The binder covers a patch of loops and strands, including the C-terminal tail, on a DUF2147 domain-containing protein from Streptosporangiaceae. Nothing here is measured: all structures and effects on binding are computed predictions.

Target sequence: MRSAFLGAATGLAVLLTIAPPASAQSTTKTRVVYGWAVRSGNSAMTIVPRGATRSQVGESGLYAWDLRGRKGAPLTIRYTRGVDFRQVNRVCGRPSAGYPYDTHDGNAYGTRKCSSAHLGKLLKGRIPVRVEYTGTLVAVRVRELVLP

Starting binder, a 73-residue minibinder: MIVEKIESYLQEVKEKYGLSEKEYKKLRKELYEVLEEFIKYHGNPENYSAQEMEILFAFIRHTASRQVYQRKQ

Co-folded model of the target and the binder:
């Protein structure tokens, strides 16, 4: 079965699905930054924005991120217990189904949900992340990046 | 055979980044934890396909990289 995004998918039924997907209605406008994050306090991180490119590595269709030069001044981004933090190939205290396959999702960043407390522990060192945050500098989603 | 590949990689990382003995032992432990978990889901490593081996070593390399970029604290 082909993707629903082919040009033949512009039928009237798409227009009659006037209710947007529930997930799209709940999203606050956010910004994205890539970089190396370090701890900035009990529930905050500092990150210097960097260019980021995703490219194919190896022969098996795996992808990884390459963090490049600085793109701006440091940001301090707070997070709450509700932050959606996900880590690459290391579960936060437990193995999970599909553990070795995190790098297969095409985005090349973590899929393993972890607590904000675990994020805080990792921030004692540097971690390479994609941070999606609000206009008031609060992280919504934090994803560890797969590096080459 | 898999153990030989992991130990060879460990030595490569130790030399490339100048790992201390403490750092080396920590990394070694973590790499074998990756292997142990991989075995739970993929079975006996003697039977891994080329794709399985590539995926396993992608996770091994990511684990080593994480330790390297976190060691300078």

The binder meets the target mainly through its second and third helices. Each mutant is made from, and compared with, the best design so far, called the working design. Replaced residues always belong to the binder, and the residues they touch belong to the target.

## Mutant 1

Problem: Ile55 rests against Leu62 and Tyr101, while Ser65 has no steady partner. Is binding predicted to be worse after Ile55→Phe/Ser65→Asp?

Solution: Yes, much worse, and no reliable complex emerges. The larger ring may crowd its site, though the added charge could also be responsible.

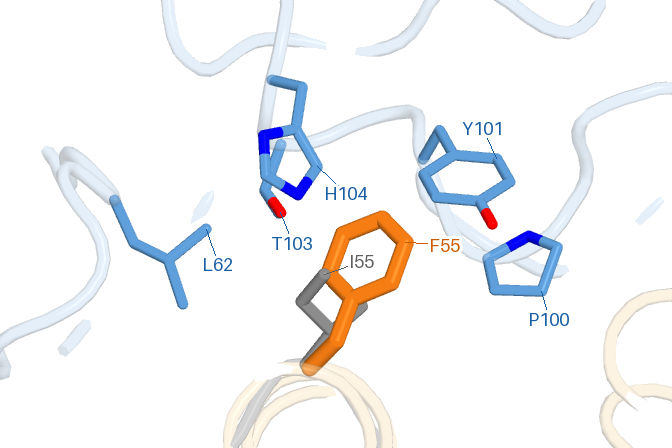
Ile55→Phe overlaid on the earlier pose near Leu62 and Tyr101, with the old side chain gray, the new one orange and target residues blue. Dashes in these pictures mark polar contacts in a single prediction; the text counts only contacts that most of the models share.

## Mutant 2

Problem: Glu37 leans on Tyr99, Lys40 makes no lasting contact, and Gln73 lies against Lys124 and Gly125. What is the expected effect of Glu37→Ile/Lys40→Arg/Gln73→Asn?

Solution: Binding is expected to diminish sharply. The binder's placement becomes uncertain, leaving no contacts to explain why.

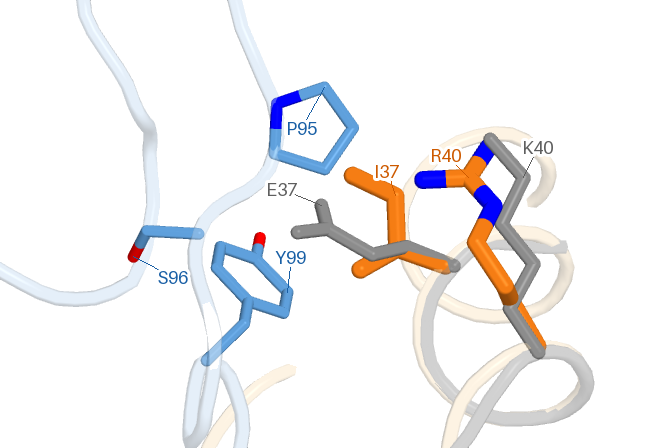
Glu37→Ile/Lys40→Arg overlaid on the earlier pose near target Pro95, Ser96 and Tyr99.

## Mutant 3

Problem: Ala58, in the third helix, only grazes Leu62. Would the modelled binder hold on more firmly with Ala58→Leu?

Solution: Yes, more firmly, and this becomes the working design. Leucine packs against Leu62, Thr103 and Val146, probably filling a largely nonpolar space that alanine leaves open. Binder His62 also gains a hydrogen bond to the target's Leu147 backbone.

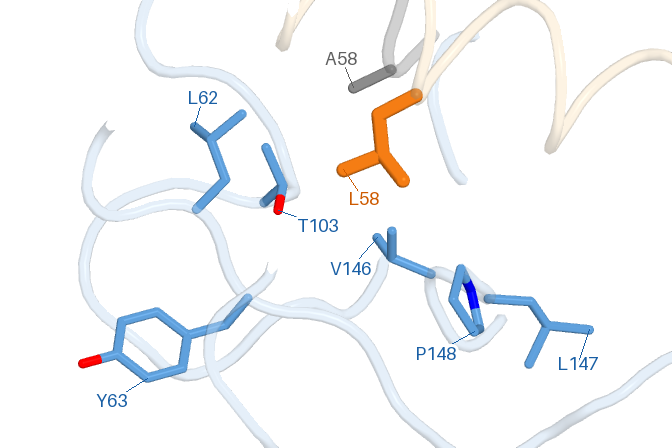
Ala58→Leu among target Leu62, Thr103 and Val146.

## Mutant 4

Problem: Glu54 hydrogen-bonds to Glu59 and Ser60. Phe59 touches Val88, Asn89, Tyr101 and Asp102. Arg66 bonds to the Val88 backbone and pairs with Glu144, but lies near the like-charged Arg90. What happens to predicted affinity with Glu54→Ile/Phe59→Val/Arg66→Tyr?

Solution: It falls steeply, with no dependable pose. Isoleucine cannot make glutamate's side-chain hydrogen bonds, one plausible cause among several.

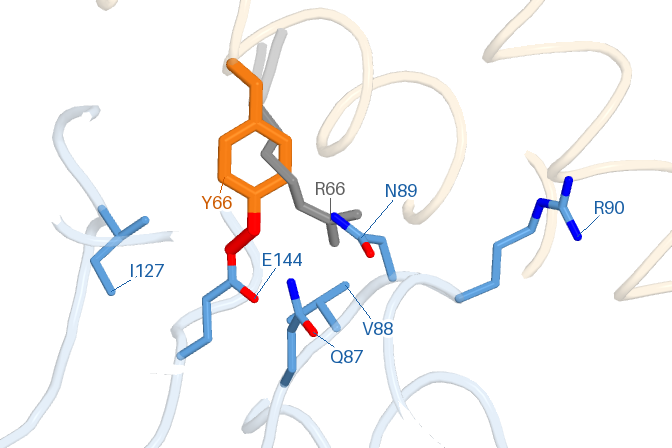
Arg66→Tyr near target Val88, Arg90, Ile127 and Glu144.

## Mutant 5

Problem: Phe59 and Arg66 both meet the Val88 region, and Gln73 touches Lys124 and Gly125. Is Phe59→His/Arg66→Asn/Gln73→Met predicted to be favourable or unfavourable?

Solution: Unfavourable. His59 settles against Tyr99, Asn66 only brushes Trp36, Pro128 and Leu147, and Met73 finds no steady partner. Position 66 may suffer from losing its salt bridge without gaining solid packing.

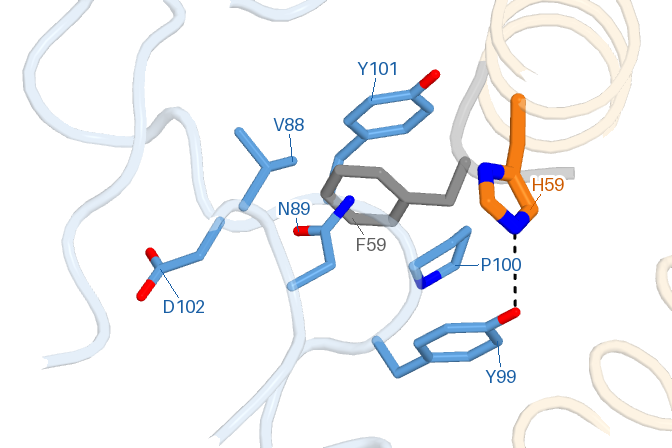
Phe59→His near target Val88, Tyr99 and Tyr101.

## Mutant 6

Problem: Glu37 now touches Pro95, Arg66 pairs with Glu144, and Gln70 meets Gly125 and bonds to the Arg126 backbone. Would predicted binding suffer with Glu37→Leu/Arg66→Trp/Gln70→Leu?

Solution: Yes, severely, and no trustworthy pose remains. Three polar side chains become hydrophobic, perhaps giving up polar bonds without fitting well enough to compensate.

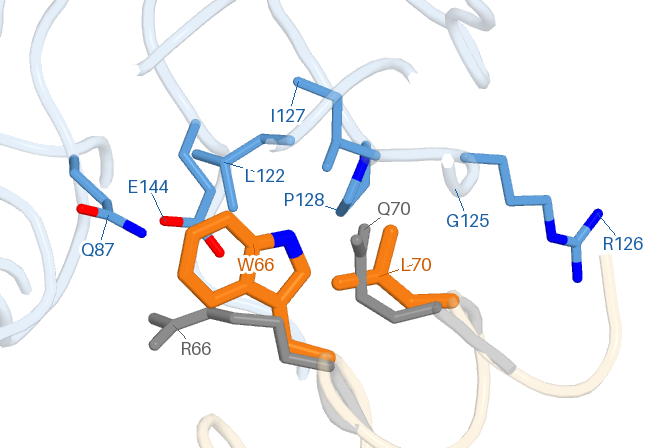
Arg66→Trp/Gln70→Leu overlaid on the earlier pose near target Arg126, Ile127 and Glu144.

## Mutant 7

Problem: Tyr41, in the second helix, lightly touches Ala97 and Tyr99. Does Tyr41→Lys make a worse binder in the prediction?

Solution: Yes, it does. Lysine merely skims Gly98, and binder His62 loses its bond to target Leu147. A ring may suit this uncharged stretch of loop better than a flexible, charged chain.

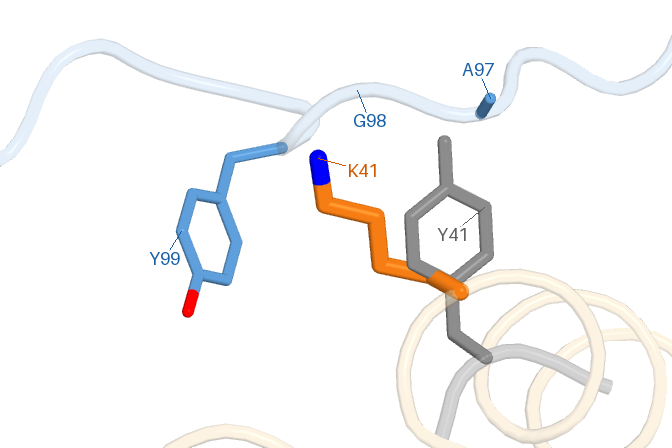
Tyr41→Lys beside target Ala97, Gly98 and Tyr99.

## Mutant 8

Problem: Gln51 rests on Ser60, and Arg66 bonds to Val88 and Glu144 close to Arg90. How is Gln51→Lys/Arg66→Tyr expected to affect binding?

Solution: It is expected to enhance binding, and both replacements enter the working design. Lys51 stays on Ser60, Tyr66 packs against Ile127 and Pro128, and binder Ser65 gains a bond to the target's Pro148 backbone. Nonpolar packing and relief from charge repulsion may outweigh the lost salt bridge, though neither replacement is tested alone. Tyr66 also appears in mutant 4, which points to the other replacements there.

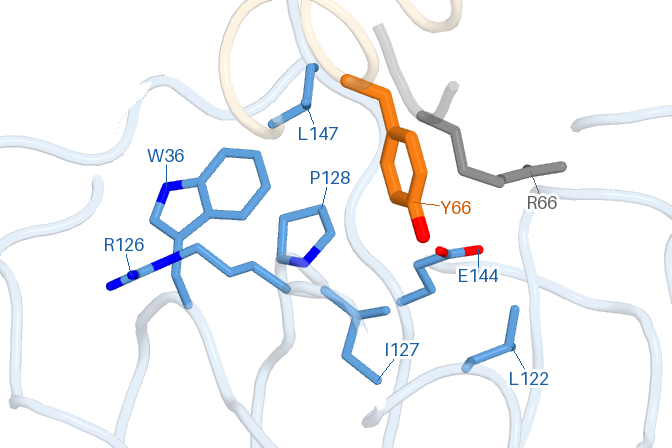
Arg66→Tyr beside target Ile127, Pro128 and Glu144.

## Mutant 9

Problem: Ala50 grazes Ser60, Glu54 bonds to Glu59 and Ser60, and Ser65 touches Leu147 and bonds to Pro148. With Ala50→Thr/Glu54→Ser/Ser65→Met, would the modelled grip be firmer?

Solution: No, far less firm. Thr50 reaches Glu59, but Ser54 only brushes Glu59 and Leu62, and Met65 has no steady contact. Losing hydrogen bonds at two sites is the likely cost.

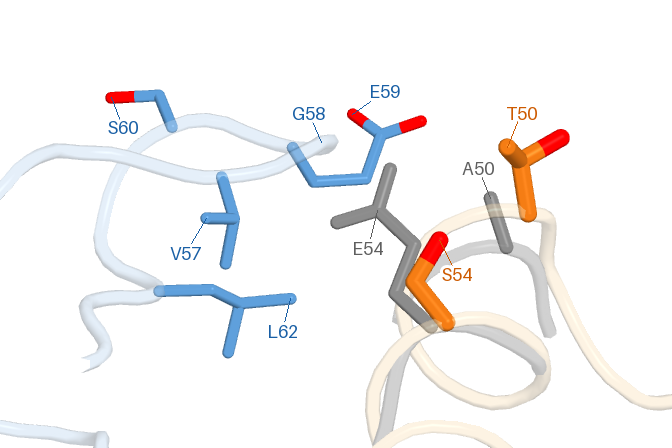
Ala50→Thr/Glu54→Ser beside target Gly58, Glu59 and Ser60.

## Mutant 10

Problem: Glu37 now forms a salt bridge with Arg90, and Lys51 rests on Ser60. What does Glu37→Ile/Lys51→Asp do to computed affinity?

Solution: It drops greatly. Ile37 loses the bridge and hardly reaches Tyr99. Asp51 hydrogen-bonds to Ser60 but brings negative charge toward the loop carrying target Glu59. Either change could be at fault.

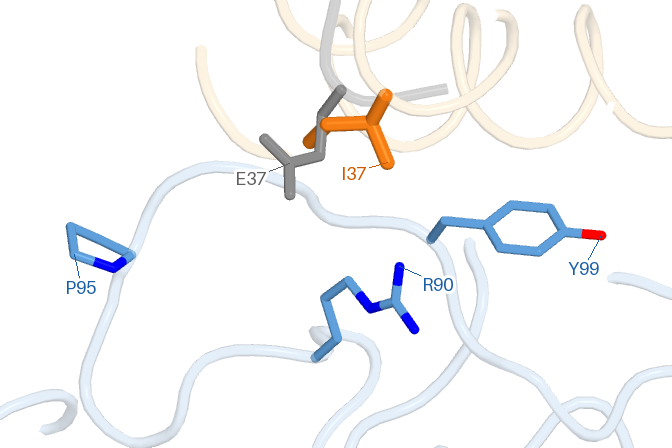
Glu37→Ile near target Arg90, Pro95 and Tyr99.

## Mutant 11

Problem: Glu37 pairs with Arg90, while His62 packs against Val88 and Leu147 and bonds to the latter's backbone. Does the prediction find Glu37→Asp/His62→Met favourable?

Solution: It finds the pair strongly unfavourable, with no reliable pose. Aspartate shortens the acid's reach, and methionine cannot donate histidine's hydrogen bond; their effects cannot be separated here.

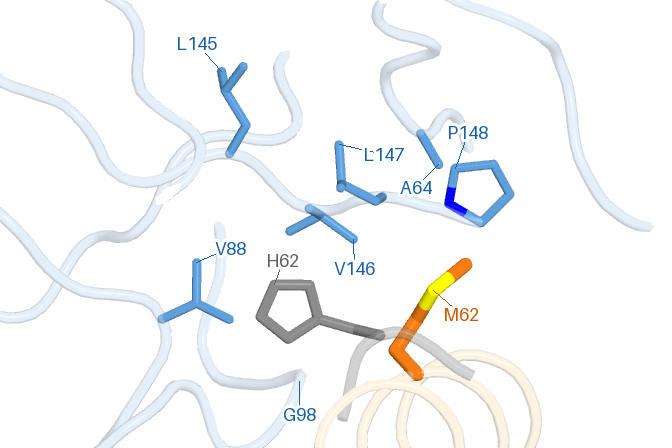
His62→Met near target Val88, Val146 and Leu147.

## Mutant 12

Problem: Phe38 grazes Tyr99, Phe59 now lies on Tyr99 and Pro100, and Ser65 holds Leu147 and Pro148. If Phe38→Leu/Phe59→Lys/Ser65→Gly were made, would modelled binding suffer?

Solution: Yes, heavily, and the binder cannot be placed with confidence. Lysine puts charge on a nonpolar patch, while glycine removes a hydroxyl and may loosen the helix.

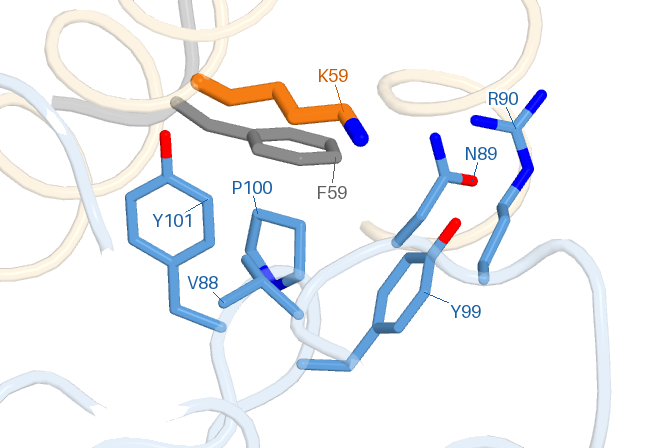
Phe59→Lys near target Arg90, Tyr99 and Pro100.

## Mutant 13

Problem: Glu33 brushes Arg90, and Glu54 rests on Gly58 while bonding to Glu59 and Ser60. Is Glu33→Ala/Glu54→Ile predicted to bind worse than the working design?

Solution: Yes, far worse. Ala33 still brushes Arg90, while Ile54 packs against Ser60 and Leu62 without hydrogen bonds. Position 54 is the likelier cause, since a hydrocarbon cannot satisfy the loop's polar groups.

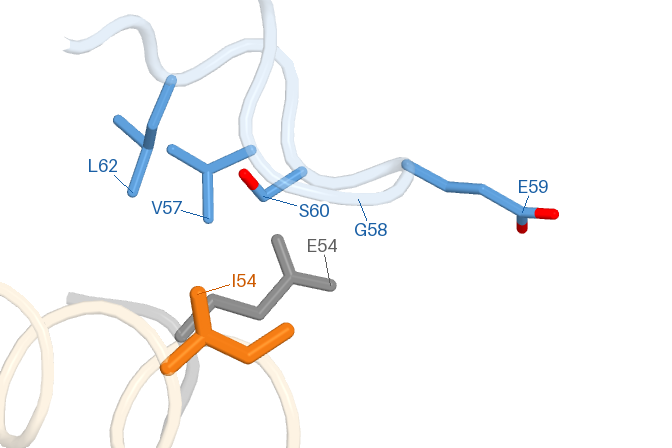
Glu54→Ile beside target Glu59, Ser60 and Leu62.

## Mutant 14

Problem: Leu58 sits among Leu62, Tyr101 and Val146, Ser65 holds Leu147 and Pro148, and Tyr69 lies against Trp36 and Arg126. What effect is expected from Leu58→Val/Ser65→Met/Tyr69→Phe?

Solution: Binding is expected to weaken greatly. Phe69 keeps both partners, but Val58 touches only Val57, and Met65 just grazes Leu147. An underfilled space at 58 and the lost hydrogen bond at 65 probably both matter.

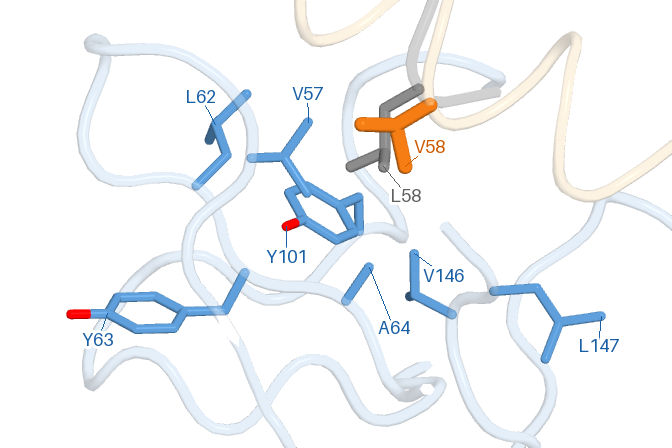
Leu58→Val among target Val57, Leu62, Tyr101 and Val146.

## Mutant 15

Problem: Glu37 pairs with Arg90, Phe38 hardly reaches Tyr99, and Phe59 covers Tyr99 and Pro100. Would Glu37→Asp/Phe38→Trp/Phe59→Leu give a firmer hold in the model?

Solution: Yes, much firmer, and all three join the working design. Asp37 has no steady contact, Trp38 covers Tyr99 and Pro100, and Leu59 stays on Pro100. Binder Ile55 gains packing on target Tyr101 and Thr103, plus a backbone bond to Tyr101.

A larger ring at 38 and a smaller neighbour at 59 may fit this loop better together, although no replacement is isolated. The Arg90 bridge looks dispensable here, which casts suspicion on Met62 in mutant 11.

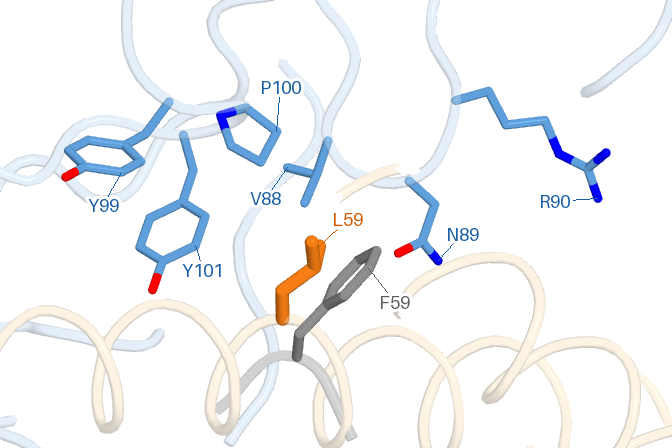
Phe59→Leu near target Tyr99, Pro100 and Tyr101.

## Mutant 16

Problem: Lys72, at the end of the third helix, bonds through its backbone to Arg126. What happens to predicted affinity with Lys72→Glu?

Solution: It holds about steady, and Lys72 stays. Glutamate keeps the same backbone bond, which probably explains why reversing the charge matters so little.

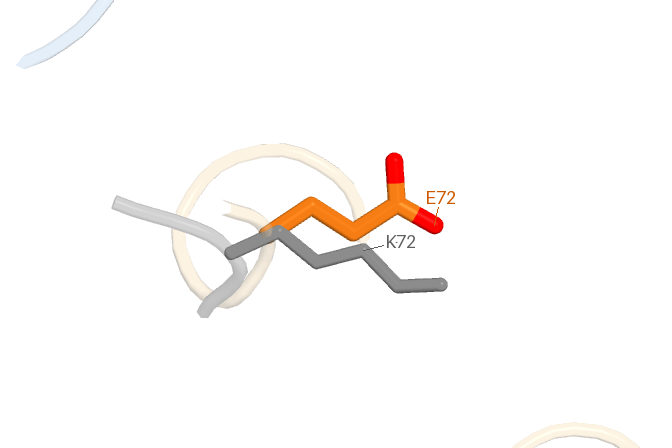
Lys72→Glu, with no target residue close enough to draw.

## Mutant 17

Problem: Tyr69 packs against Trp36 and Arg126. Is Tyr69→Glu computed to be favourable or unfavourable?

Solution: Strongly unfavourable, even though glutamate touches both residues and adds a salt bridge to Arg126. Elsewhere, binder Trp38, Tyr41 and Ile55 each lose a contact. An exposed ion pair seems a poor substitute for a broad ring against tryptophan and arginine.

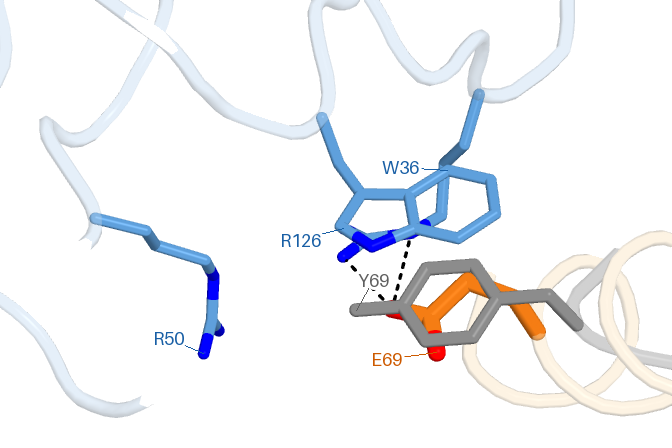
Tyr69→Glu near target Trp36, Arg50 and Arg126.

## Mutant 18

Problem: Glu54 bonds to Glu59 and Ser60, and Leu59 rests on Pro100. His62 packs against Val88 and Val146 and bonds to Glu144 and Leu147. Would Glu54→Leu/Leu59→Glu/His62→Gln harm predicted binding?

Solution: Yes, badly, leaving no credible pose. A nonpolar side chain at a polar site, a charge at a nonpolar one and the loss of histidine's ring could each contribute.

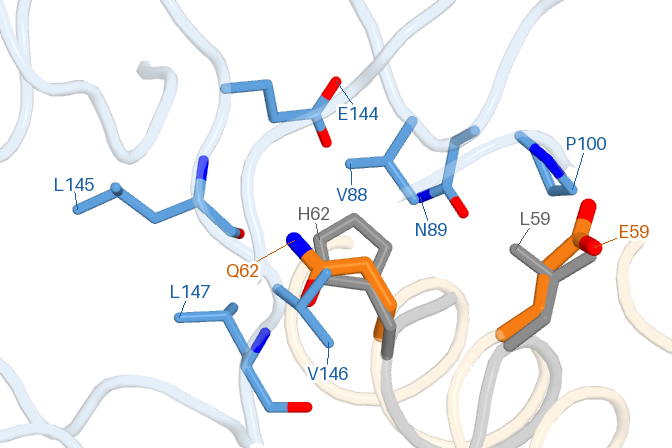
Leu59→Glu/His62→Gln overlaid on the earlier pose near target Val88, Pro100, Glu144 and Leu147.

## Mutant 19

Problem: The terminal Gln73 lightly touches Lys124, Gly125 and Arg126. Is binding predicted to be worse after Gln73→Arg?

Solution: No, it is about the same, and Gln73 stays. Arginine finds no steady partner, and binder Lys72 loses its bond to target Arg126, suggesting that this tip contributes little.

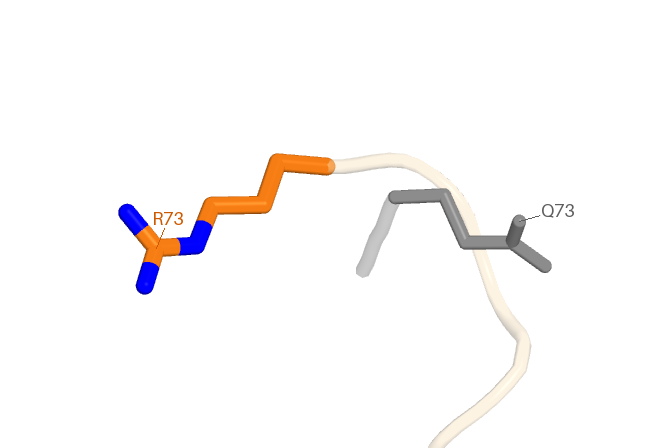
Gln73→Arg, with the old binder overlaid on the new pose and no target residue close enough to draw.

## What the target wants

The best design overall is mutant 15, which carries Glu37→Asp/Phe38→Trp/Gln51→Lys/Ala58→Leu/Phe59→Leu/Arg66→Tyr relative to the start. It is predicted to bind far better than the starting binder, with a confidently modelled interface.

Final binder: MIVEKIESYLQEVKEKYGLSEKEYKKLRKELYEVLEDWIKYHGNPENYSAKEMEILFLLIRHTASYQVYQRKQ

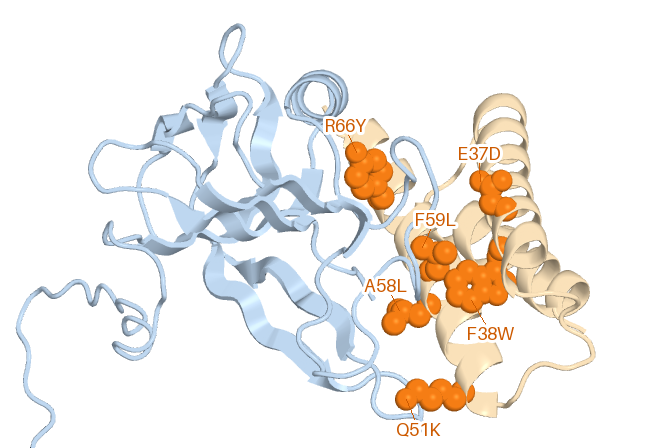
The whole final complex, with the target pale blue, the binder pale orange and the side chains that differ from the start as orange spheres.

The predictions favour a nonpolar centre: binder Leu58 against target Leu62, Tyr101 and Val146, with Ile55 alongside, and binder Trp38 and Leu59 over the target's Tyr99–Pro100 loop. Around it they favour aromatic rings, with binder Tyr41 on target Pro95, Tyr66 on Ile127 and Pro128, and Tyr69 on Trp36 and Arg126.

They also favour keeping the binder's hydrogen-bonding side chains: Glu54 for the target's Glu59–Ser60 loop, His62 for Glu144 and Leu147, and Ser65 for Pro148. This evidence comes from combined replacements, so it is less direct. Binder positions 72 and 73 appear tolerant.

The predictions argue against small side chains at binder position 58, the charged replacements tried at 41, 59 and 69, nonpolar ones at 54, 62 and 65, and trading good packing for a salt bridge.